The target is a DUF6794 domain-containing protein from unclassified Xanthomonadaceae.

Target sequence: MTWPRNVDKAVKRLLETLSAEEQEKIRVIPEDDLAGLHFGLGLWIRNEFGLWRGNRALSDSMCKEIYCHPDDLSGRIIRATWYQLQQQPATPEVP

Starting minibinder sequence: SMAKKYLKKELRKELKKVKRKLKKASEDDRDMYEELISNIEMFIKGNVSVTMLQIFLFAVEVILA

Predicted structure:
Amino acid sequence: MTWPRNVDKAVKRLLETLSAEEQEKIRVIPEDDLAGLHFGLGLWIRNEFGLWRGNRALSDSMCKEIYCHPDDLSGRIIRATWYQLQQQPATPEVP
Amino acid sequence: SMAKKYLKKELRKELKKVKRKLKKASEDDRDMYEELISNIEMFIKGNVSVTMLQIFLFAVEVILA
Repeated sequence: MTWPRNVDKAVKRLLETLSAEEQEKIRVIPEDDLAGLHFGLGLWIRNEFGLWRGNRALSDSMCKEIYCHPDDLSGRIIRATWYQLQQQPATPEVP
Repeated sequence: SMAKKYLKKELRKELKKVKRKLKKASEDDRDMYEELISNIEMFIKGNVSVTMLQIFLFAVEVILA
């Protein structure tokens, strides 16, 4: 398993995992509703990116404090992904 | 509401899938699946808005795809 080592690579990895349809569904979520992703997608991120298993490179890339909880770190990755999707044109071919 | 009933019905289908995946899960994934089960049960039992149910169901479907 090769974990992303910084937030930019984490965002890239997540977007590569998501289908174009799934990316569009995230893109259209209002920012205030992103908390709805915490209990599912955030859980997947914490597991797959090793935030509980010592991926210090990724954690340190997002965290200047002595400690940042993995729940907060996965939330930062979700927001970063959502922000990147705002900068892209909407997926064509949506009926 | 009918929308909430539909979404909770879909979550119960996903709950069955997660339980099957848990039985076959690697050690590395067991804690994730156990927490996902707990989260699904929380959303089914709770008074959660239609919007949050939709977003949560979407996330579950992504994980299990």

All structures and effects on binding were computed by a predictive model, and none was measured.

## Variant 1: E35D and L36R

The binder mutations E35D and L36R, both in helix 2, were together predicted to diminish binding greatly. Originally, binder Glu35 and Leu36 both rested against target Leu43. The variant adopted a different pose, in which binder Asp35 formed a salt bridge with target Arg46 and a hydrogen bond to Trp52, but sat near the like charge of target Asp71. Binder Arg36 hydrogen-bonded to target Asn47. These polar contacts apparently could not replace the original packing, and the starting design remained the running best.

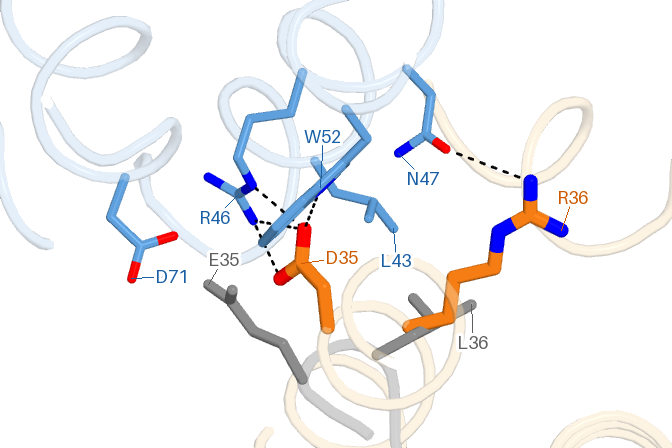
E35D and L36R, with the old binder laid onto the new pose, old side chains in gray, new ones in orange, and target Leu43, Arg46, Asn47, Trp52 and Asp71 in blue. Each close-up shows one of several predicted models, with close polar atoms joined by dashes; the text goes by what most predictions agree on, which may be fewer bonds.

## Variant 2: E35F and T51Y

With E35F in helix 2 and T51Y in helix 3, the binder was far less likely to bind, by the model. Binder Glu35 had lain against target Leu43, while binder Thr51 only grazed target Asp33. The variant could not be placed reliably on the target, so no contacts show which aromatic ring was responsible, or whether both were.

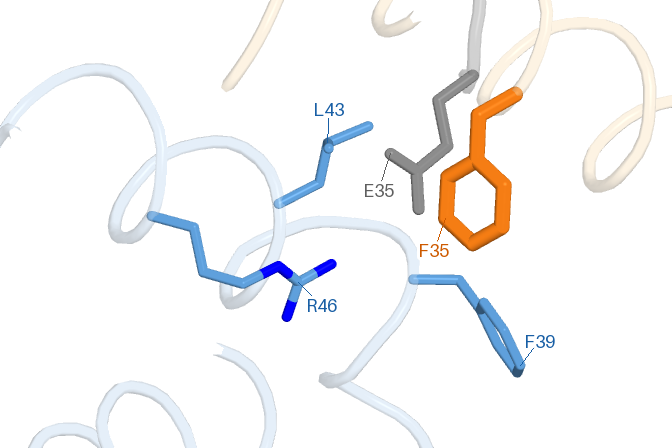
E35F, with target Phe39, Leu43 and Arg46.

## Variant 3: E35S

E35S alone left predicted binding about the same and was not kept. Binder Ser35 touched target Leu43 as the glutamate had. This suggested that the position needed neither a negative charge nor a long side chain.

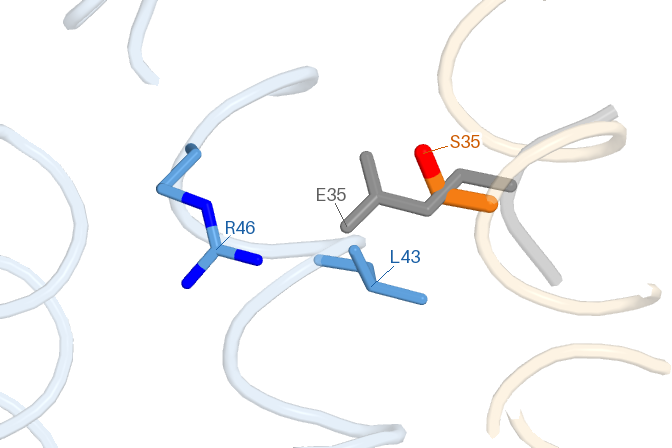
E35S beside target Leu43 and Arg46.

## Variant 4: I63V

The helix 3 mutation I63V was predicted to boost binding, and this variant became the running best. Binder Val63 kept the isoleucine's contacts with target Gly40 and Trp44, and one turn away, binder Ala59 gained a contact with target Leu37. Valine retains isoleucine's branched, nonpolar character with one carbon fewer. The trim may have let the helix settle more closely against the target.

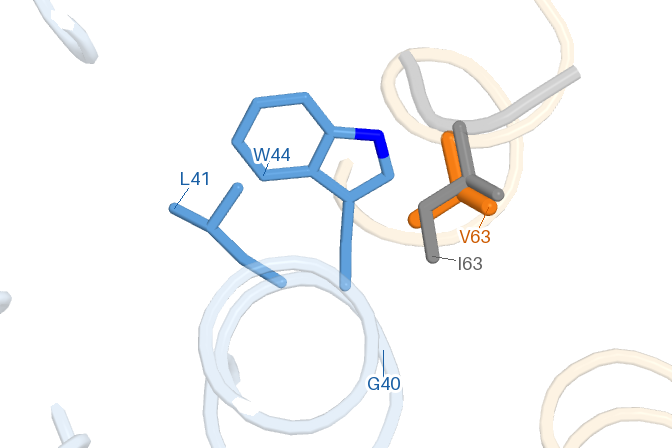
I63V, with target Gly40, Leu41 and Trp44.

## Variant 5: F56L

Predicted binding was much weaker after F56L in helix 3. Binder Leu56 still met target Phe39, as the phenylalanine had, but binder Ala59 lost target Leu37 and binder Val63 lost target Gly40. The aromatic ring probably both matched the target's ring and helped seat the rest of the helix, which a smaller aliphatic side chain did less well.

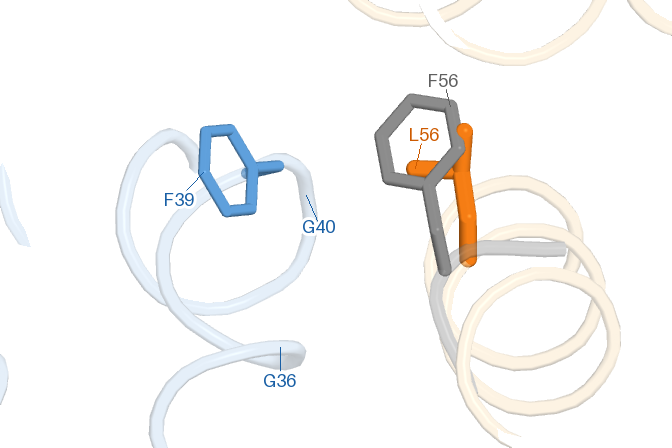
F56L near target Gly36, Phe39 and Gly40.

## Variant 6: E35K and F43A

Combining E35K and F43A in helix 2 gave a variant that ranked far below the running best. Binder Lys35 preserved the contact with target Leu43. Binder Ala43, however, lost the phenylalanine's hold on target Phe39, and binder Met42 lost contact with that ring too. Uncovering the ring was a plausible cost, but its effect could not be separated from the charge reversal at binder position 35.

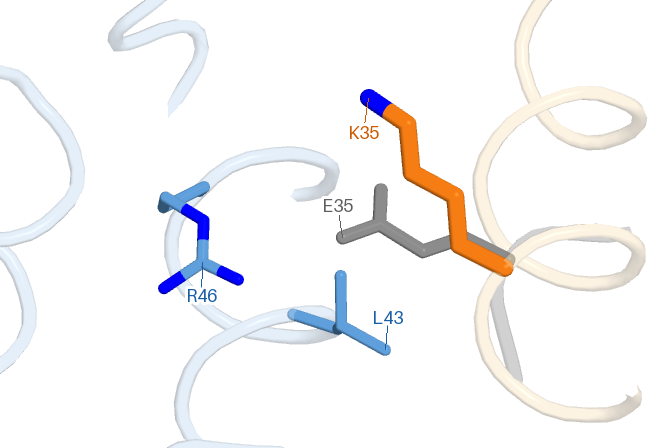
E35K, with target Leu43 and Arg46.

## Variant 7: F43L

On its own, F43L was expected to reduce affinity sharply. Binder Phe43 had leaned on target Phe39, and with leucine there the model found no dependable binding arrangement. Since leucine is also hydrophobic, the size or flat face of the ring seemed to matter.

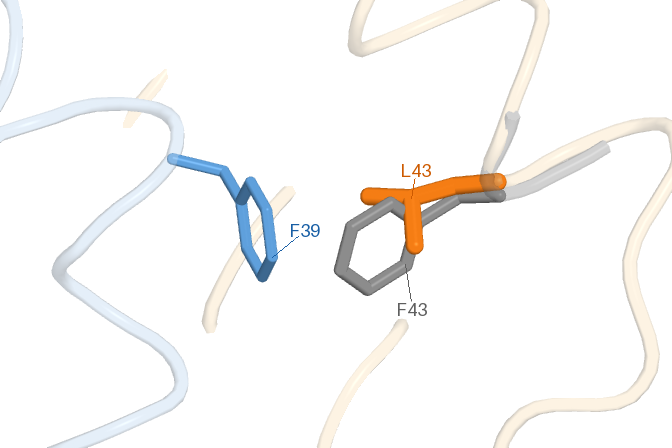
F43L beside target Phe39.

## Variant 8: F43L and A65Q

Pairing F43L with A65Q made binding much less likely than for the running best, by the model. Binder Ala65, in the loop at the chain's end, had only brushed target Glu22, and the variant's placement was uncertain. Losing the ring against target Phe39 could explain the result by itself, and the terminal glutamine offered no evident rescue.

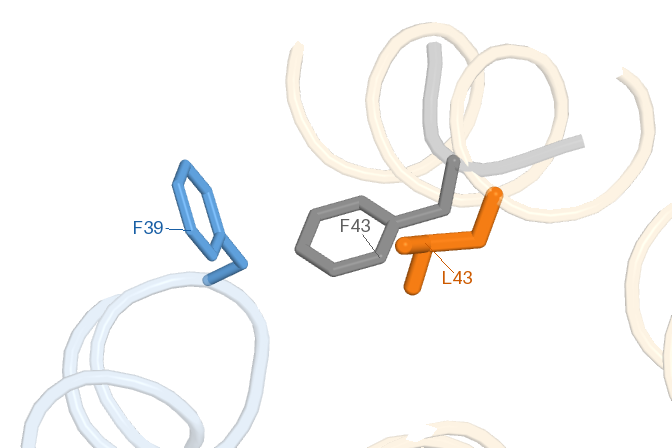
F43L in the variant also carrying A65Q, with target Phe39.

## Variant 9: L36I

L36I ranked far lower than the running best. Binder Leu36 had nestled against target Leu43, whereas the isoleucine variant had no trustworthy pose. The two residues are isomers, but isoleucine branches next to the backbone, which changes its reach and suits a helix somewhat less. Either difference may have disturbed the fit.

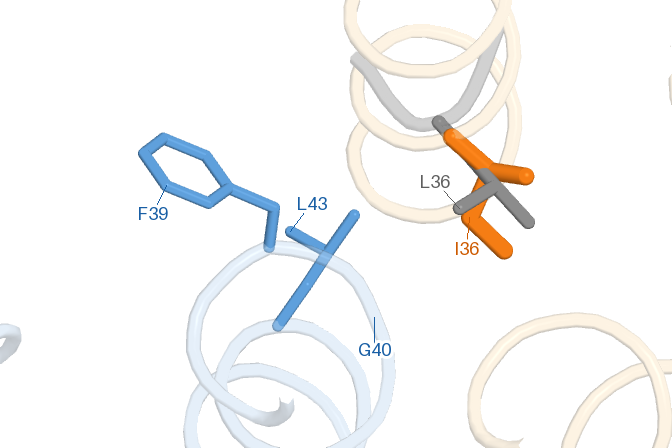
L36I laid onto the earlier design's pose, with target Phe39, Gly40 and Leu43.

## Variant 10: F56M

F56M was predicted to diminish binding steeply. Binder Met56 stayed against target Phe39, but contacts shifted along helix 3. Binder Ala59 traded target Leu37 for Leu41, and binder Val62 picked up target Leu18, while binder Met52 and Val63 lost target Asp33 and Gly40, respectively. Leucine at this position had cost the same contacts with target Leu37 and Gly40, strengthening the inference that binder Phe56 positioned the helix.

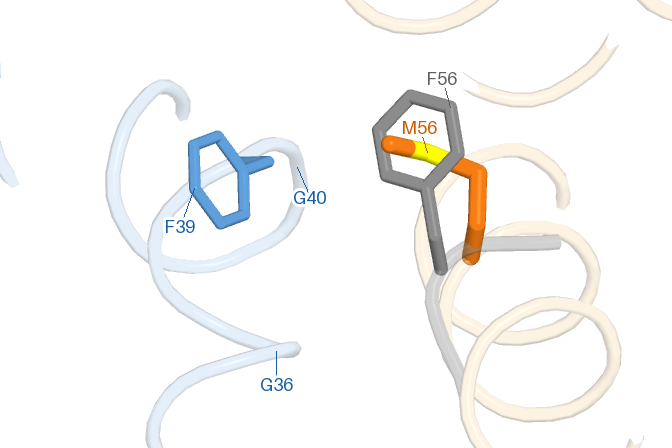
F56M, with target Gly36, Phe39 and Gly40.

## Variant 11: E35Y and I55Y

Introducing E35Y and I55Y together left predicted binding far weaker. Binder Glu35 had touched target Leu43, and binder Ile55, in helix 3, had fitted among target Ile29, Asp33, Gly36 and Leu37. Tyrosine may have been too large for that hollow, although with two mutations and no reliable pose the cause stayed open.

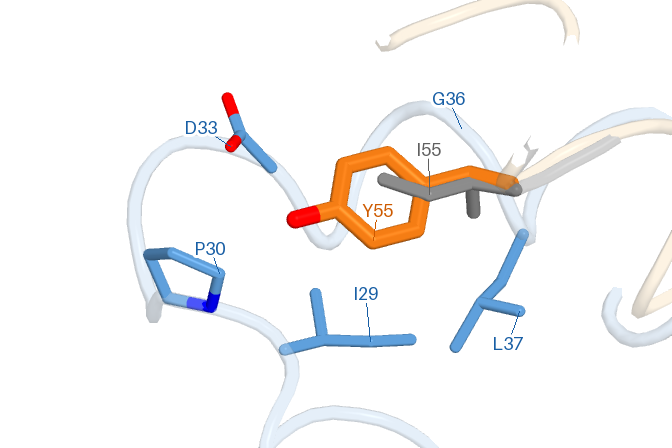
I55Y laid onto the earlier design's pose, with target Ile29, Pro30, Asp33, Gly36 and Leu37.

## Variant 12: I55S

A large drop in affinity was expected from I55S. Binder Ser55 hydrogen-bonded to the backbone of target Asp33 but gave up the isoleucine's packing among target Ile29, Asp33, Gly36 and Leu37. Binder Phe56 gained target Gly36, while binder Met52 parted from target Asp33 and binder Val63 from target Gly40. The hydrogen bond appeared to be a poor exchange for filling a largely nonpolar hollow.

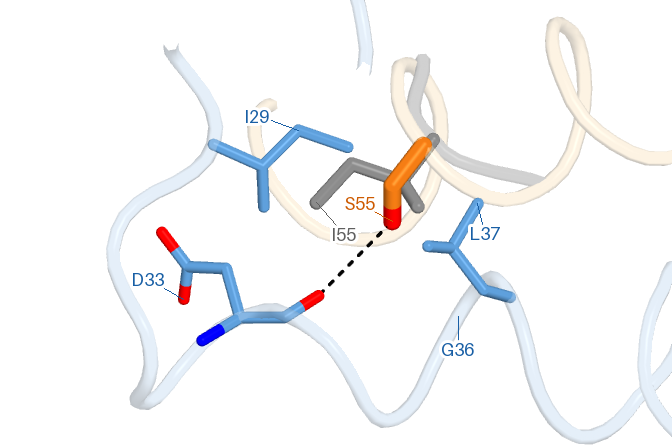
I55S among target Ile29, Asp33, Gly36 and Leu37.

## Variant 13: E35R

The model judged the E35R variant much less likely to bind. Binder Arg35 touched target Leu43 just as glutamate had, so the contacts did not explain the loss. Repulsion from nearby target Arg46 was one possibility. That would fit the tolerance of neutral serine and the poor showing of lysine, though lysine was never tried alone.

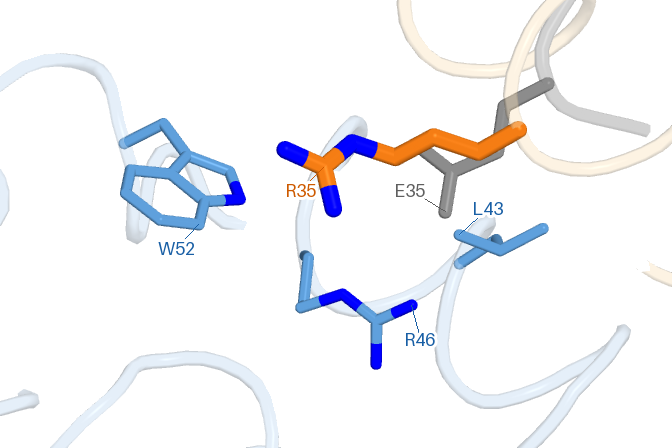
E35R, with target Leu43, Arg46 and Trp52.

## Variant 14: E35Q

E35Q ranked about level with the running best, which still carried only I63V, and was not adopted. Binder Gln35 maintained the contact with target Leu43. Glutamine resembles glutamate without its charge, so removing the charge here again seemed harmless, whereas reversing it with arginine had been costly.

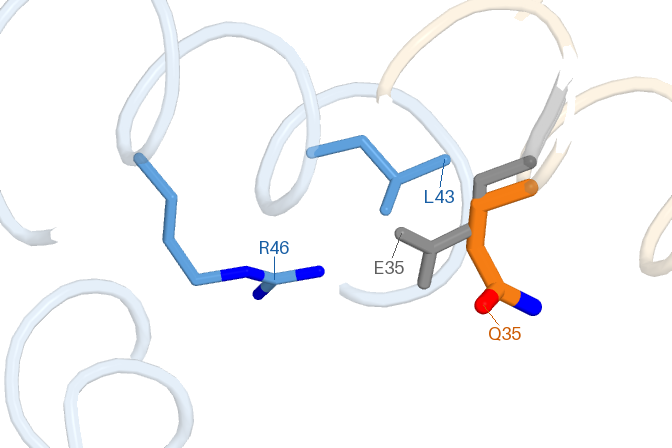
E35Q beside target Leu43 and Arg46.

## Variant 15: A59S

A59S, in helix 3, was expected to enhance affinity and joined I63V in the running best. Binder Ser59 retained the alanine's contacts with target Leu37 and Gly40 and added hydrogen bonds to the backbone of target Leu37 and Leu41. Glycine has no side chain, so a binder can approach the main chain closely here. Serine was apparently small enough to preserve that fit while finding partners for its hydroxyl. Unlike serine at binder position 55, it added hydrogen bonding without sacrificing packing.

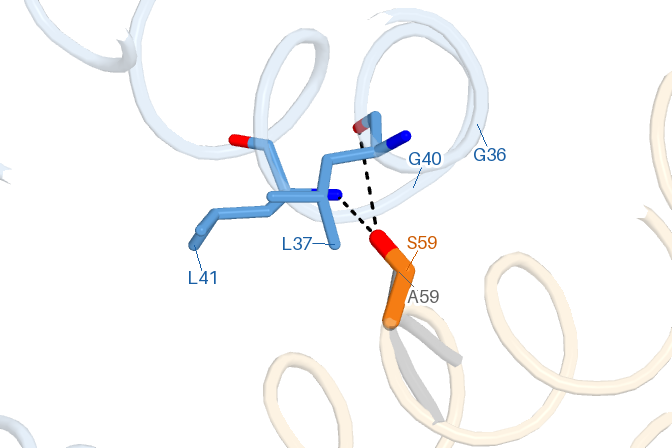
A59S, with target Gly36, Leu37, Gly40 and Leu41.

## Variant 16: N39W and S59Y

Together, N39W in helix 2 and S59Y in helix 3 were predicted to diminish binding severely. Binder Asn39 had lain against target Phe39 and hydrogen-bonded to its backbone, while binder Ser59 had bonded to the backbone of target Leu37 and Leu41. No credible pose emerged for the variant. Large rings probably could not fit so near the target's main chain, but neither mutation was tested separately.

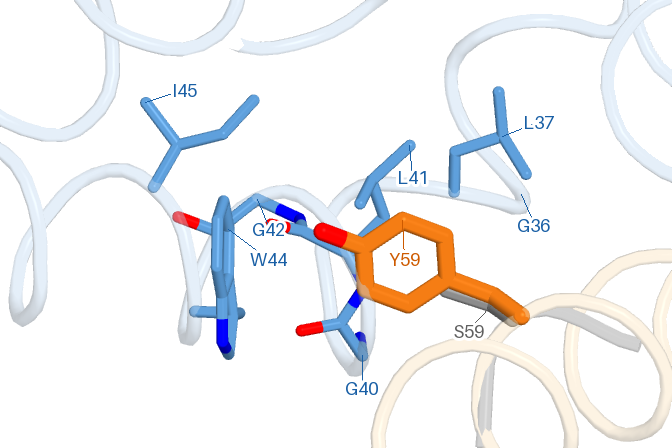
S59Y laid onto the earlier design's pose, with target residues including Leu37, Gly40, Leu41 and Trp44.

## Variant 17: V18A

Predicted binding was essentially unchanged by V18A, and the running best stayed as it was. Neither valine nor alanine at this helix 1 position of the binder made a lasting contact with the target, which probably explained the indifference.

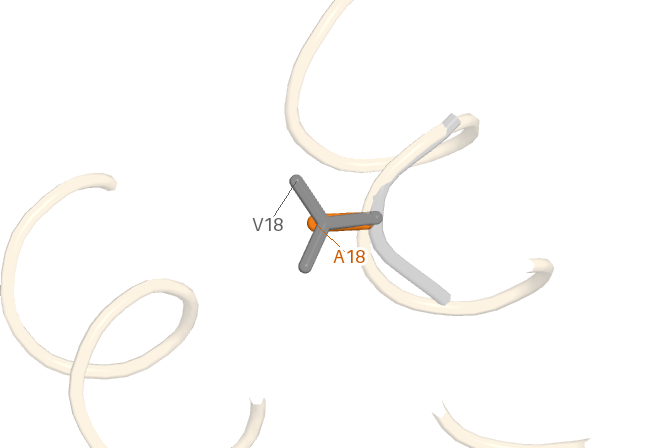
V18A, with no target residue close enough to be drawn.

## Variant 18: D29N and E61K

With D29N in helix 2 and E61K in helix 3, predicted binding was stronger, and both mutations entered the running best. Binder Asp29 had hydrogen-bonded to target Asn47 while lying near the negative charge of target Glu48. Binder Asn29 kept the bond without the like-charge pairing. Binder position 61 had no persistent target contact as either glutamate or lysine. Relief of repulsion was the more visible explanation, but a longer-range electrostatic effect of E61K could not be excluded.

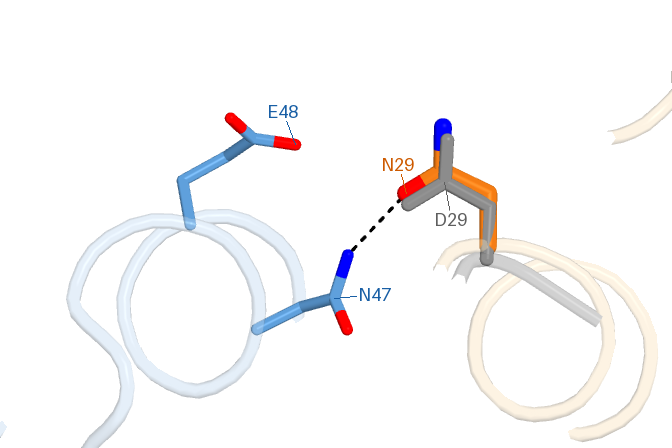
D29N, with target Asn47 and Glu48.

## The overall best design

The best design carried D29N, A59S, E61K and I63V. It ranked far higher than the starting design, and its interface was predicted with confidence.

Final sequence: SMAKKYLKKELRKELKKVKRKLKKASEDNRDMYEELISNIEMFIKGNVSVTMLQIFLFSVKVVLA

Binder helices 2 and 3 formed the binding face. The final complex also showed a salt bridge between binder Asp28 and target Arg53, which could not be traced to a particular mutation.

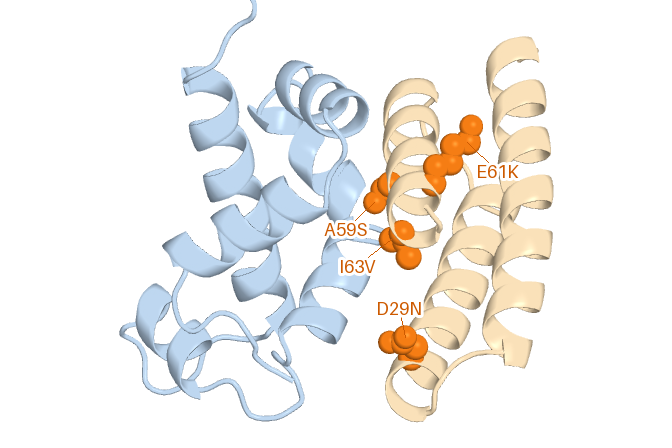
The whole final complex, with the target in pale blue, the binder in pale orange and the side chains that differ from the start as orange spheres.

## What this target wants from a binder

The predictions favored a binder that surrounded target Phe39 and fitted closely over target Gly36 and Gly40. Binder Asn39, Met42, Phe43 and Phe56 all met the target's ring. Phenylalanine was preferred to leucine at binder position 43, and to both leucine and methionine at 56, so hydrophobicity alone seemed insufficient.

Along binder helix 3, the model favored nonpolar Ile55 in the hollow by target Ile29 and Leu37, small Ser59 bonding to the target's backbone, and compact Val63 against target Gly40 and Trp44. Binder Phe58 lay across target Glu22, Lys25, Ile26 and Leu37, but was never varied.

On binder helix 2, leucine was preferred to isoleucine at position 36, against target Leu43, while binder position 35 accepted glutamate, glutamine or serine. Neutral binder Asn29 near target Asn47 and Glu48 was favored, though tested only alongside E61K.

The predictions argued against a positive charge at binder position 35, removing the rings at 43 and 56, and trading nonpolar packing for polar contacts. Less certainly, since these came only in paired mutations, they also argued against large aromatics at binder positions 39, 55 and 59. Every predicted gain kept the existing contacts and refined the fit around them.